User: The target is a nucleotidyltransferase family protein from Desulfonatronovibrio magnus.

Target sequence: MEREHLLTVLREQKPYLRTRFNINKIGLFGSHAKGLADDSSDIDVVVELNSPLGFKFMELCEYLEDVLGGKVDVLTSDGVKQIRLPEIADSIEKETTYV

Starting minibinder: QQEEEEEEEAREDKRMQKDLERKFRRIKYVYANSINELSLEDLDELLDMADDLIREVMRLNGEYNEDWKEYMRDDIRLFKKEIREKMRKKRQ

This is the structural model for those sequences.
């Protein structure tokens, strides 16, 4: 799965994601964002939510897997801020490409 | 041939571990992102999902998984404990 393809798909889905899931921002990070992904790599996505989703978070994850065509690991912006190792949190924020 | 089969099983075990860890992260995110919005019924459903996840973890075969399985089970049990405490507070 190529980086630019994933970004294009996310960009196309952004209006729907905003309406259905109340997402403010969505970005790609991790091995796919760096172009270093292999067959076992999850597609790492960070989302900023305008409001809590409850169980709709599960629907969001499944939707992203369907449109991106692979296993997706979804972090929220608040979840990134709560990462105990600040170096990891800083790395995610630094390497994220938002669409 | 025997070596190739063992390598394939190890790769499948690692994929299964990653999949179960992902499922656990999603359950934790539902709780954390919606803590003030979840009803007692919602919290009870999260407990059921956590129990299902423990069963999936414990079904995973292979001696090499035993430390990982104990770690996952214990971590999921701690999460369930937090949910039960939240439920107790909401009932008051």

Reply: All structures and binding outcomes here are computed, and none has been checked by experiment.

User: What does changing the binder's Asp42 to Gln and Glu45 to Gln do to affinity?

Reply: Predicted affinity hardly moves. Both second-helix positions lie against the target's Phe55 with or without their charge, and binder Met49 now joins them. The starting design remains the incumbent.

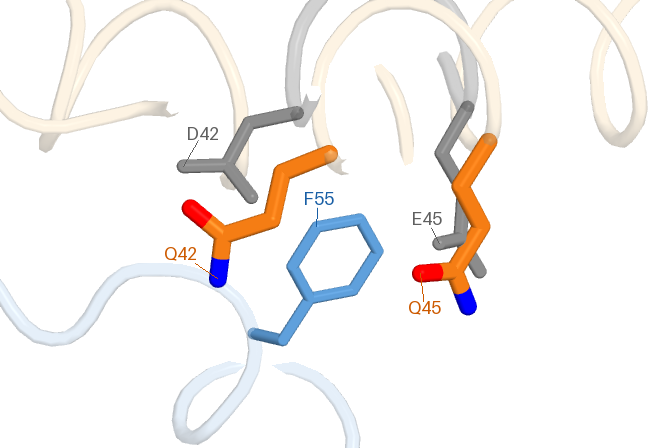
Asp42 to Gln and Glu45 to Gln by target Phe55, with old side chains gray, new ones orange and target residues blue. Throughout, dashed lines are the polar contacts of just the one model drawn; some don't hold up in repeat predictions, and the text doesn't count them.

User: Say we make Lys18 to Leu, Arg26 to His, Ser34 to Ile and Met49 to Tyr. Gain, loss or no change?

Reply: A large predicted loss, with no reliable docking. Lys18, Arg26 and Ser34 hydrogen-bond to the target's backbone at Ser40, Val72 and Gly54 respectively. Leucine and isoleucine side chains cannot do that, and histidine lacks arginine's reach, which may explain it.

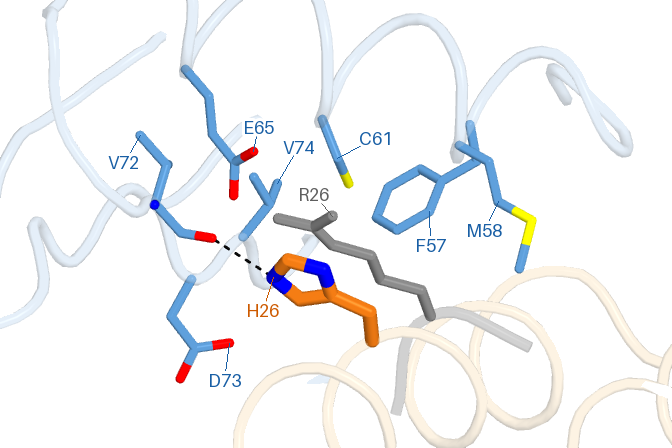
Arg26 to His near target Phe57, Met58 and Glu65.

User: Do Arg22 to Phe, Ile27 to Asp, Val30 to Ile and Leu46 to Val strengthen the hold?

Reply: No, modelled binding is much weaker, and the binder's placement is uncertain. Phenylalanine cannot keep Arg22's salt bridge to the target's Asp42, and Asp27 would put a charge near its greasy Met58. Any of the edits could contribute.

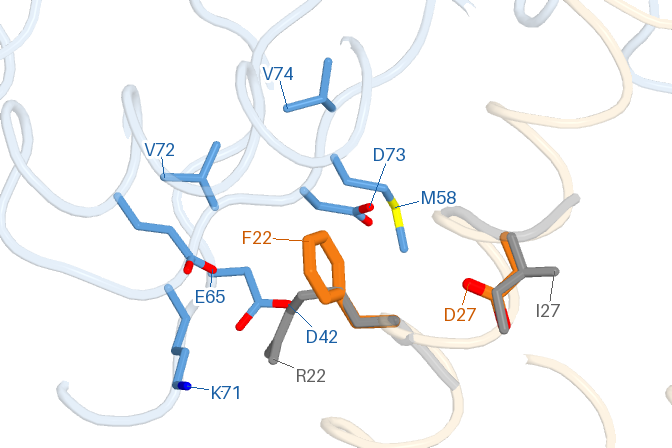
Arg22 to Phe and Ile27 to Asp, overlaid on the incumbent's pose, near target Asp42 and Met58.

User: What would you expect from Tyr29 to Glu, Val30 to Ile, Glu37 to Gln and Leu46 to Arg?

Reply: Expect far weaker binding, with no convincing complex. Tyr29 rests on the target's Phe57 and Leu75, and Leu46 on its Phe55, so charges probably suit these spots poorly.

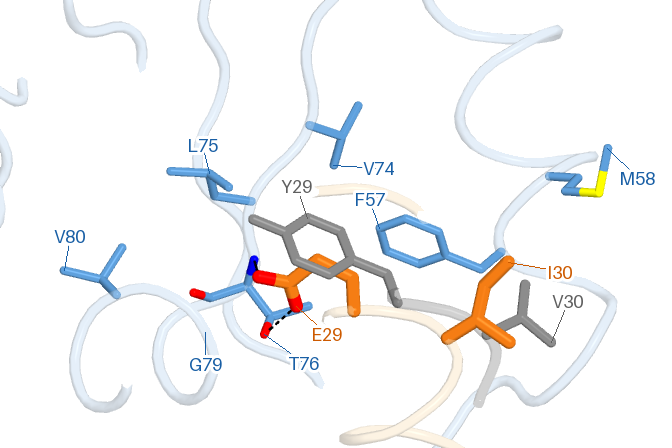
Tyr29 to Glu and Val30 to Ile near target Phe57, Met58 and Leu75.

User: What do Val30 to Ala and Ser34 to Tyr do to affinity?

Reply: They cut it sharply in the prediction, leaving the pose unresolved. Val30 nestles among the target's Gly54, Phe55, Phe57 and Met58. Alanine may underfill that space, while tyrosine may be too bulky where Ser34 meets the backbone.

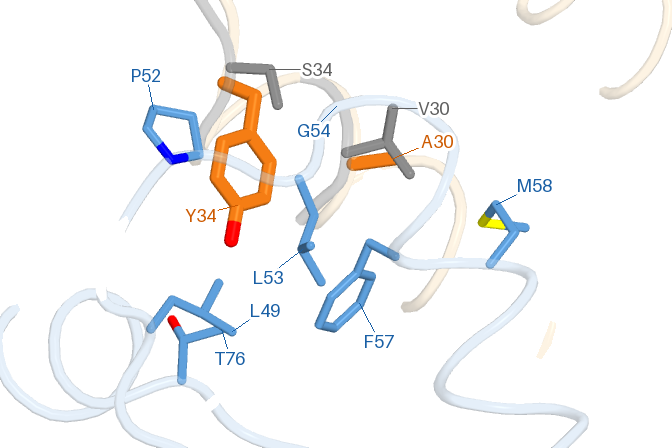
Ser34 to Tyr and Val30 to Ala near target Gly54 and Phe57.

User: Suppose we try Arg22 to Tyr and Tyr29 to His. Gain, loss or no change?

Reply: A heavy computed loss, without a dependable pose. Tyrosine gives up the charge that pairs with the target's Asp42, a plausible cause, though the change at 29 cannot be separated from it.

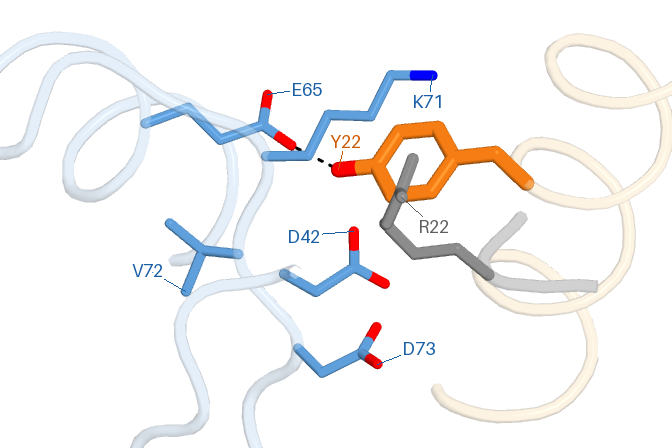
Arg22 to Tyr near target Asp42, Glu65 and Lys71.

User: Do Arg22 to Asp and Arg26 to Tyr tighten binding?

Reply: No, predicted binding falls steeply and no clear docking emerges. These arginines pair with the target's Asp42 and Glu65. Both positive charges go, and aspartate probably repels that acidic surface.

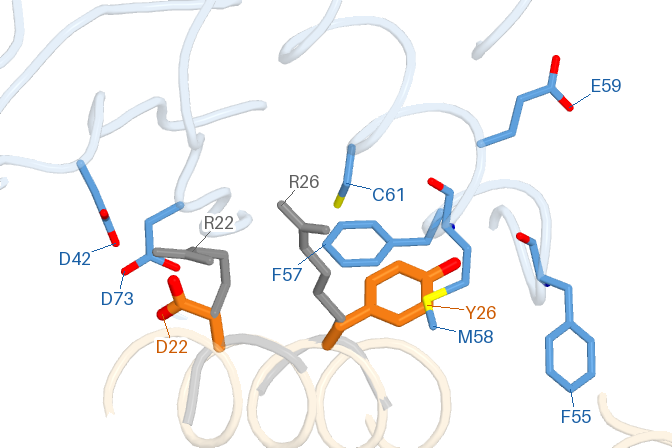
Arg26 to Tyr and Arg22 to Asp, overlaid on the incumbent's pose, near target Asp42, Phe57 and Met58.

User: What should I expect from Lys18 to Ser, Arg25 to Gln, Glu37 to Ile and Leu46 to Ala?

Reply: Much weaker binding, likely, with the pose in doubt. Glutamine cannot form Arg25's salt bridge to the target's Asp73, while serine and alanine may fall short of its Ser40 and Phe55.

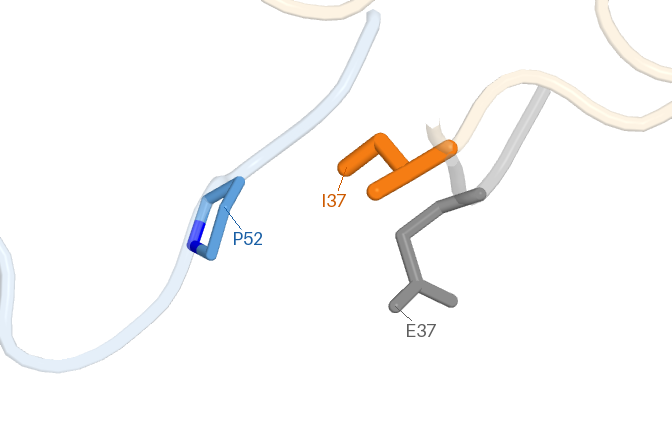
Glu37 to Ile beside target Pro52.

User: How do Ala10 to Ile, Asn33 to Glu, Glu37 to Gln and Glu45 to Gln affect affinity?

Reply: They raise predicted affinity, giving a new incumbent with all these edits. Asn33 only grazes the target's Thr76, whereas the longer Glu33 lies against it and hydrogen-bonds to it, despite the target's nearby Asp78. That may be the benefit, though it is not isolated. Gln37 and Gln45 stay on the target's Pro52 and Phe55, binder Met49 settles onto Phe55, and Ile10 makes no lasting contact.

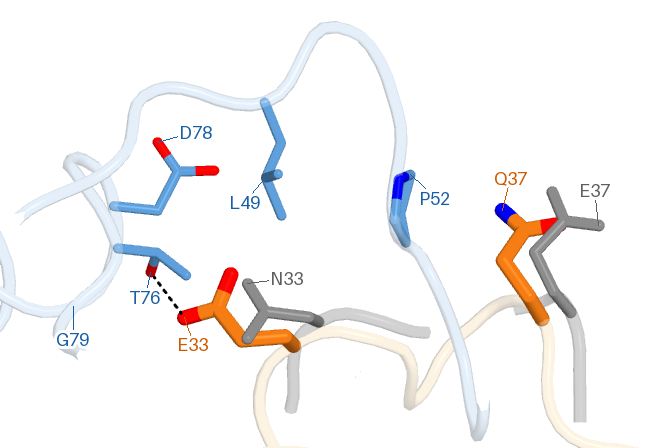
Asn33 to Glu and Glu37 to Gln near target Thr76, Asp78 and Pro52.

User: Say we add Tyr29 to Phe, Glu33 to Ala, Asp42 to Gly and Leu46 to Ile. Gain, loss or no change?

Reply: A large modelled loss. Ala33 drops the hydrogen bond to the target's Thr76, Phe29 leaves its Leu75, and Gly42 scarcely reaches its Phe55, though Ile46 still does. Binder Val30 and Ser34 also let go of the target's Gly54, suggesting a wider loosening.

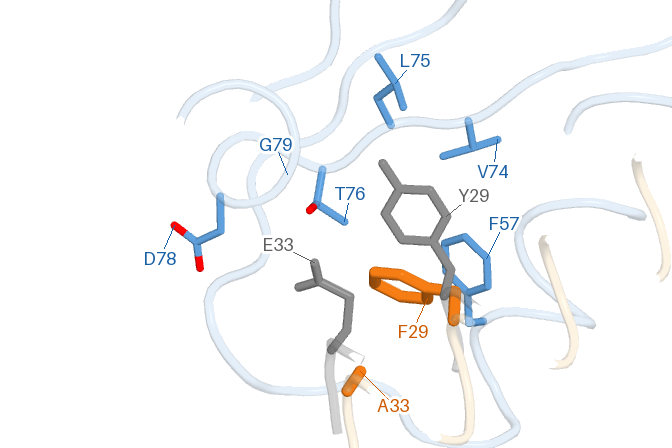
Tyr29 to Phe and Glu33 to Ala near target Phe57, Leu75 and Thr76.

User: Do Tyr29 to Thr and Asp42 to Gln strengthen the grip?

Reply: Yes, predicted binding is far stronger, and this becomes the incumbent. Thr29 keeps the target's Phe57 but gives up Leu75 and Thr76, while Gln42 stays on its Phe55. The contacts don't explain the gain. Gln42 was part of the neutral first step, which hints at threonine without proving it.

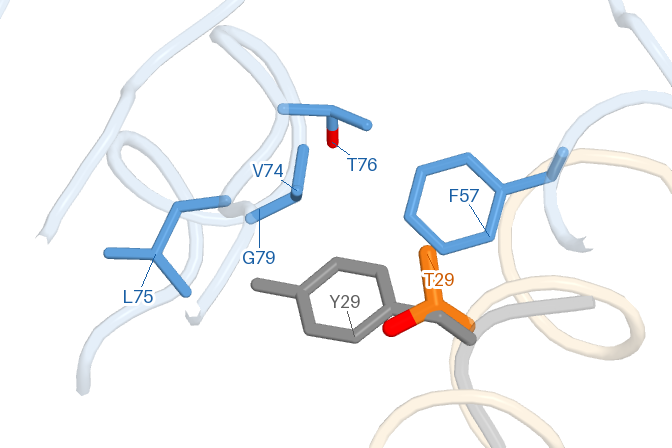
Tyr29 to Thr near target Phe57, Leu75 and Thr76.

User: What would you expect from Arg22 to Phe, Arg26 to Phe, Val30 to Thr and Ser34 to Glu?

Reply: Expect far weaker binding and no trustworthy pose. In this incumbent Arg22 pairs with the target's Asp42 and Glu65, and Arg26 also with Glu65. Phenylalanines cannot replace those salt bridges, and Thr30 would bring a hydroxyl into a hydrophobic patch.

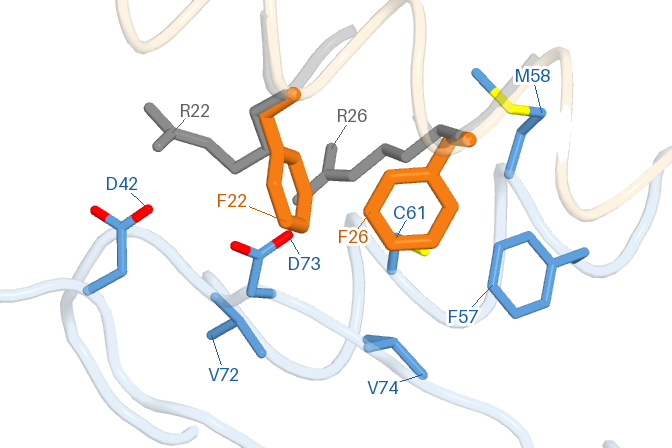
Arg26 to Phe and Arg22 to Phe, overlaid on the incumbent's pose, near target Asp42 and Phe57.

User: What do Asp19 to Thr, Arg22 to Lys, Arg25 to Lys and Glu33 to Leu do to affinity?

Reply: They greatly reduce computed affinity, and the docking is unsettled. Lysine keeps the charge but may miss arginine's forked grip on the target's carboxylates. Leu33 also cannot hydrogen-bond to the target's Thr76, so the cause is ambiguous.

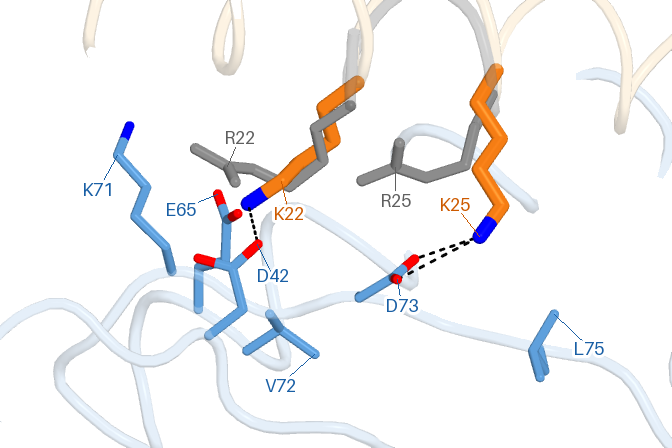
Arg22 to Lys and Arg25 to Lys near target Asp42, Glu65 and Asp73.

User: Suppose we make Gln37 to Glu, Gln42 to Asp, Gln45 to Glu and Glu82 to Arg. Gain, loss or no change?

Reply: No real predicted change, so the incumbent stays. The restored acids touch the target's Pro52 and Phe55 as the glutamines do, and position 82 has no steady contact. This suggests the earlier gains owe little to those glutamines.

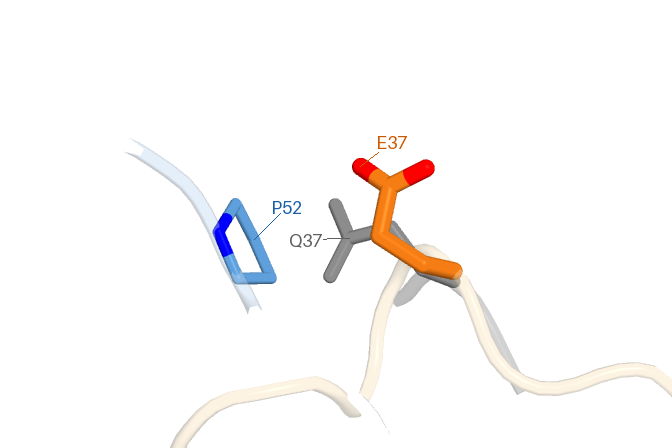
Gln37 to Glu beside target Pro52.

User: Do Arg26 to His, Val30 to Ala, Gln37 to Asn and Leu46 to Met strengthen binding?

Reply: No, modelled binding is much weaker. His26 still lies on the target's Phe57, Met58 and Cys61, but loses the Glu65 salt bridge and bonds to the backbone of Val74 instead of Val72. Ala30 loses the target's Gly54 and Phe55, and Asn37 only brushes its Pro52, while Met46 keeps Phe55. Shorter side chains seem to cost reach.

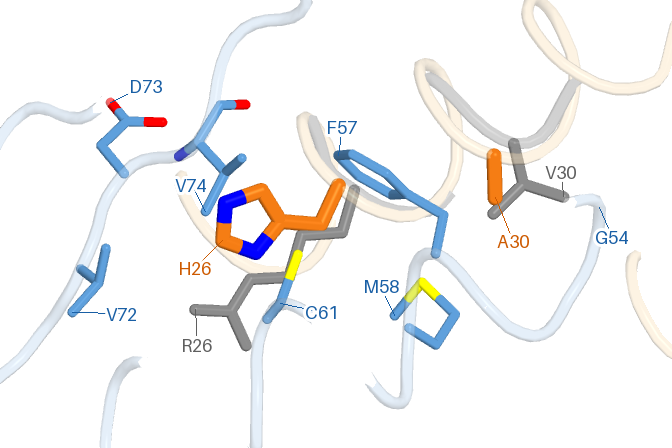
Arg26 to His and Val30 to Ala near target Phe57, Met58 and Val72.

User: What should I expect from Glu5 to Ala and Leu78 to Ile?

Reply: Expect roughly unchanged binding. Neither position, in the first and third helices, steadily touches the target before or after. The incumbent stays.

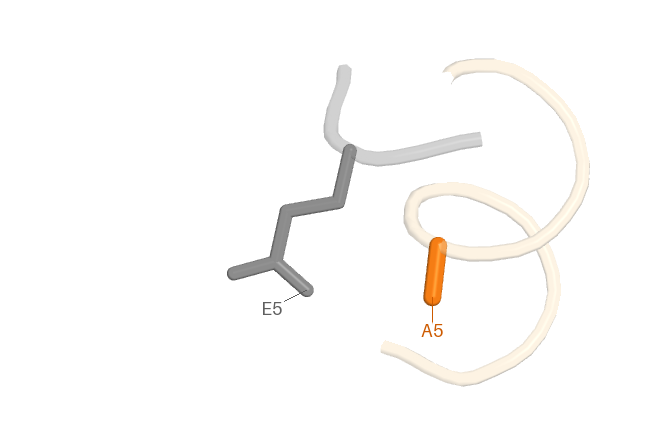
Glu5 to Ala, with no target residue close enough to draw.

User: How do Arg22 to Lys, Arg25 to Lys, Arg26 to Leu and Leu38 to Tyr affect affinity?

Reply: Predicted affinity drops sharply, with no credible pose. Leu26 could offer hydrophobic contact, but neither the salt bridge to the target's Glu65 nor the bond to its Val72. The lysines or the bulkier loop residue at 38 may also contribute.

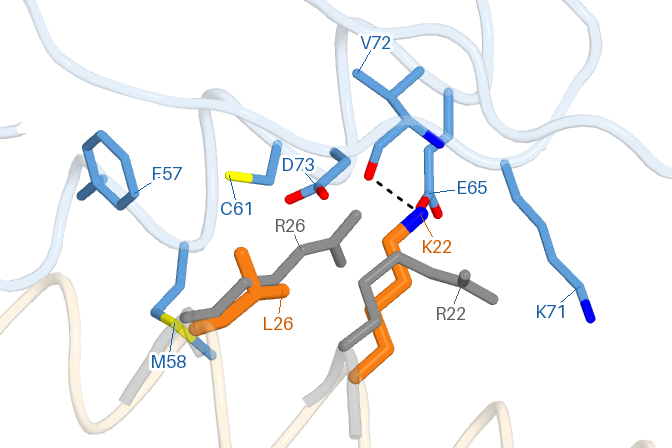
Arg22 to Lys and Arg26 to Leu near target Phe57, Glu65 and Lys71.

User: Which design is best overall?

Reply: The incumbent from step 11, predicted to bind far better than the start through a confidently modelled interface. It carries Ala10 to Ile, Tyr29 to Thr, Asn33 to Glu, Glu37 to Gln, Asp42 to Gln and Glu45 to Gln.

Final sequence: QQEEEEEEEIREDKRMQKDLERKFRRIKTVYAESINQLSLEQLDQLLDMADDLIREVMRLNGEYNEDWKEYMRDDIRLFKKEIREKMRKKRQ

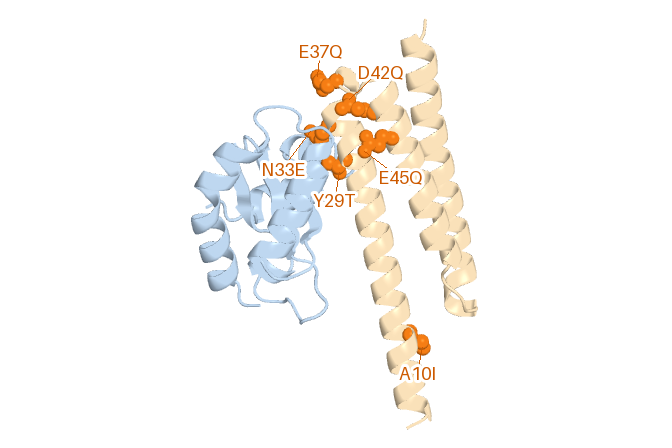
The final complex, target pale blue and binder pale orange, with side chains that differ from the start as orange spheres.

User: What does this target want from a binder?

Reply: The predictions favor a first helix with arginines at 22, 25 and 26, facing the target's Asp42, Asp73 and Glu65. Binder Arg26 and Val30 cover the hydrophobic patch around the target's Phe57 and Met58, with a compact threonine favored at 29. Binder Lys18, Glu33 and Ser34 supply hydrogen bonds to the target's Ser40, Thr76 and Gly54.

On the second helix, hydrophobic Leu46 and Met49 meet the target's Phe55, while binder positions 37, 42 and 45 accept either an acid or glutamine.

The predictions argue against replacing those arginines, even with lysine, changing Val30, enlarging Ser34, or putting charge on the hydrophobic patch. Every step changes several residues, so these single-position preferences remain inferences.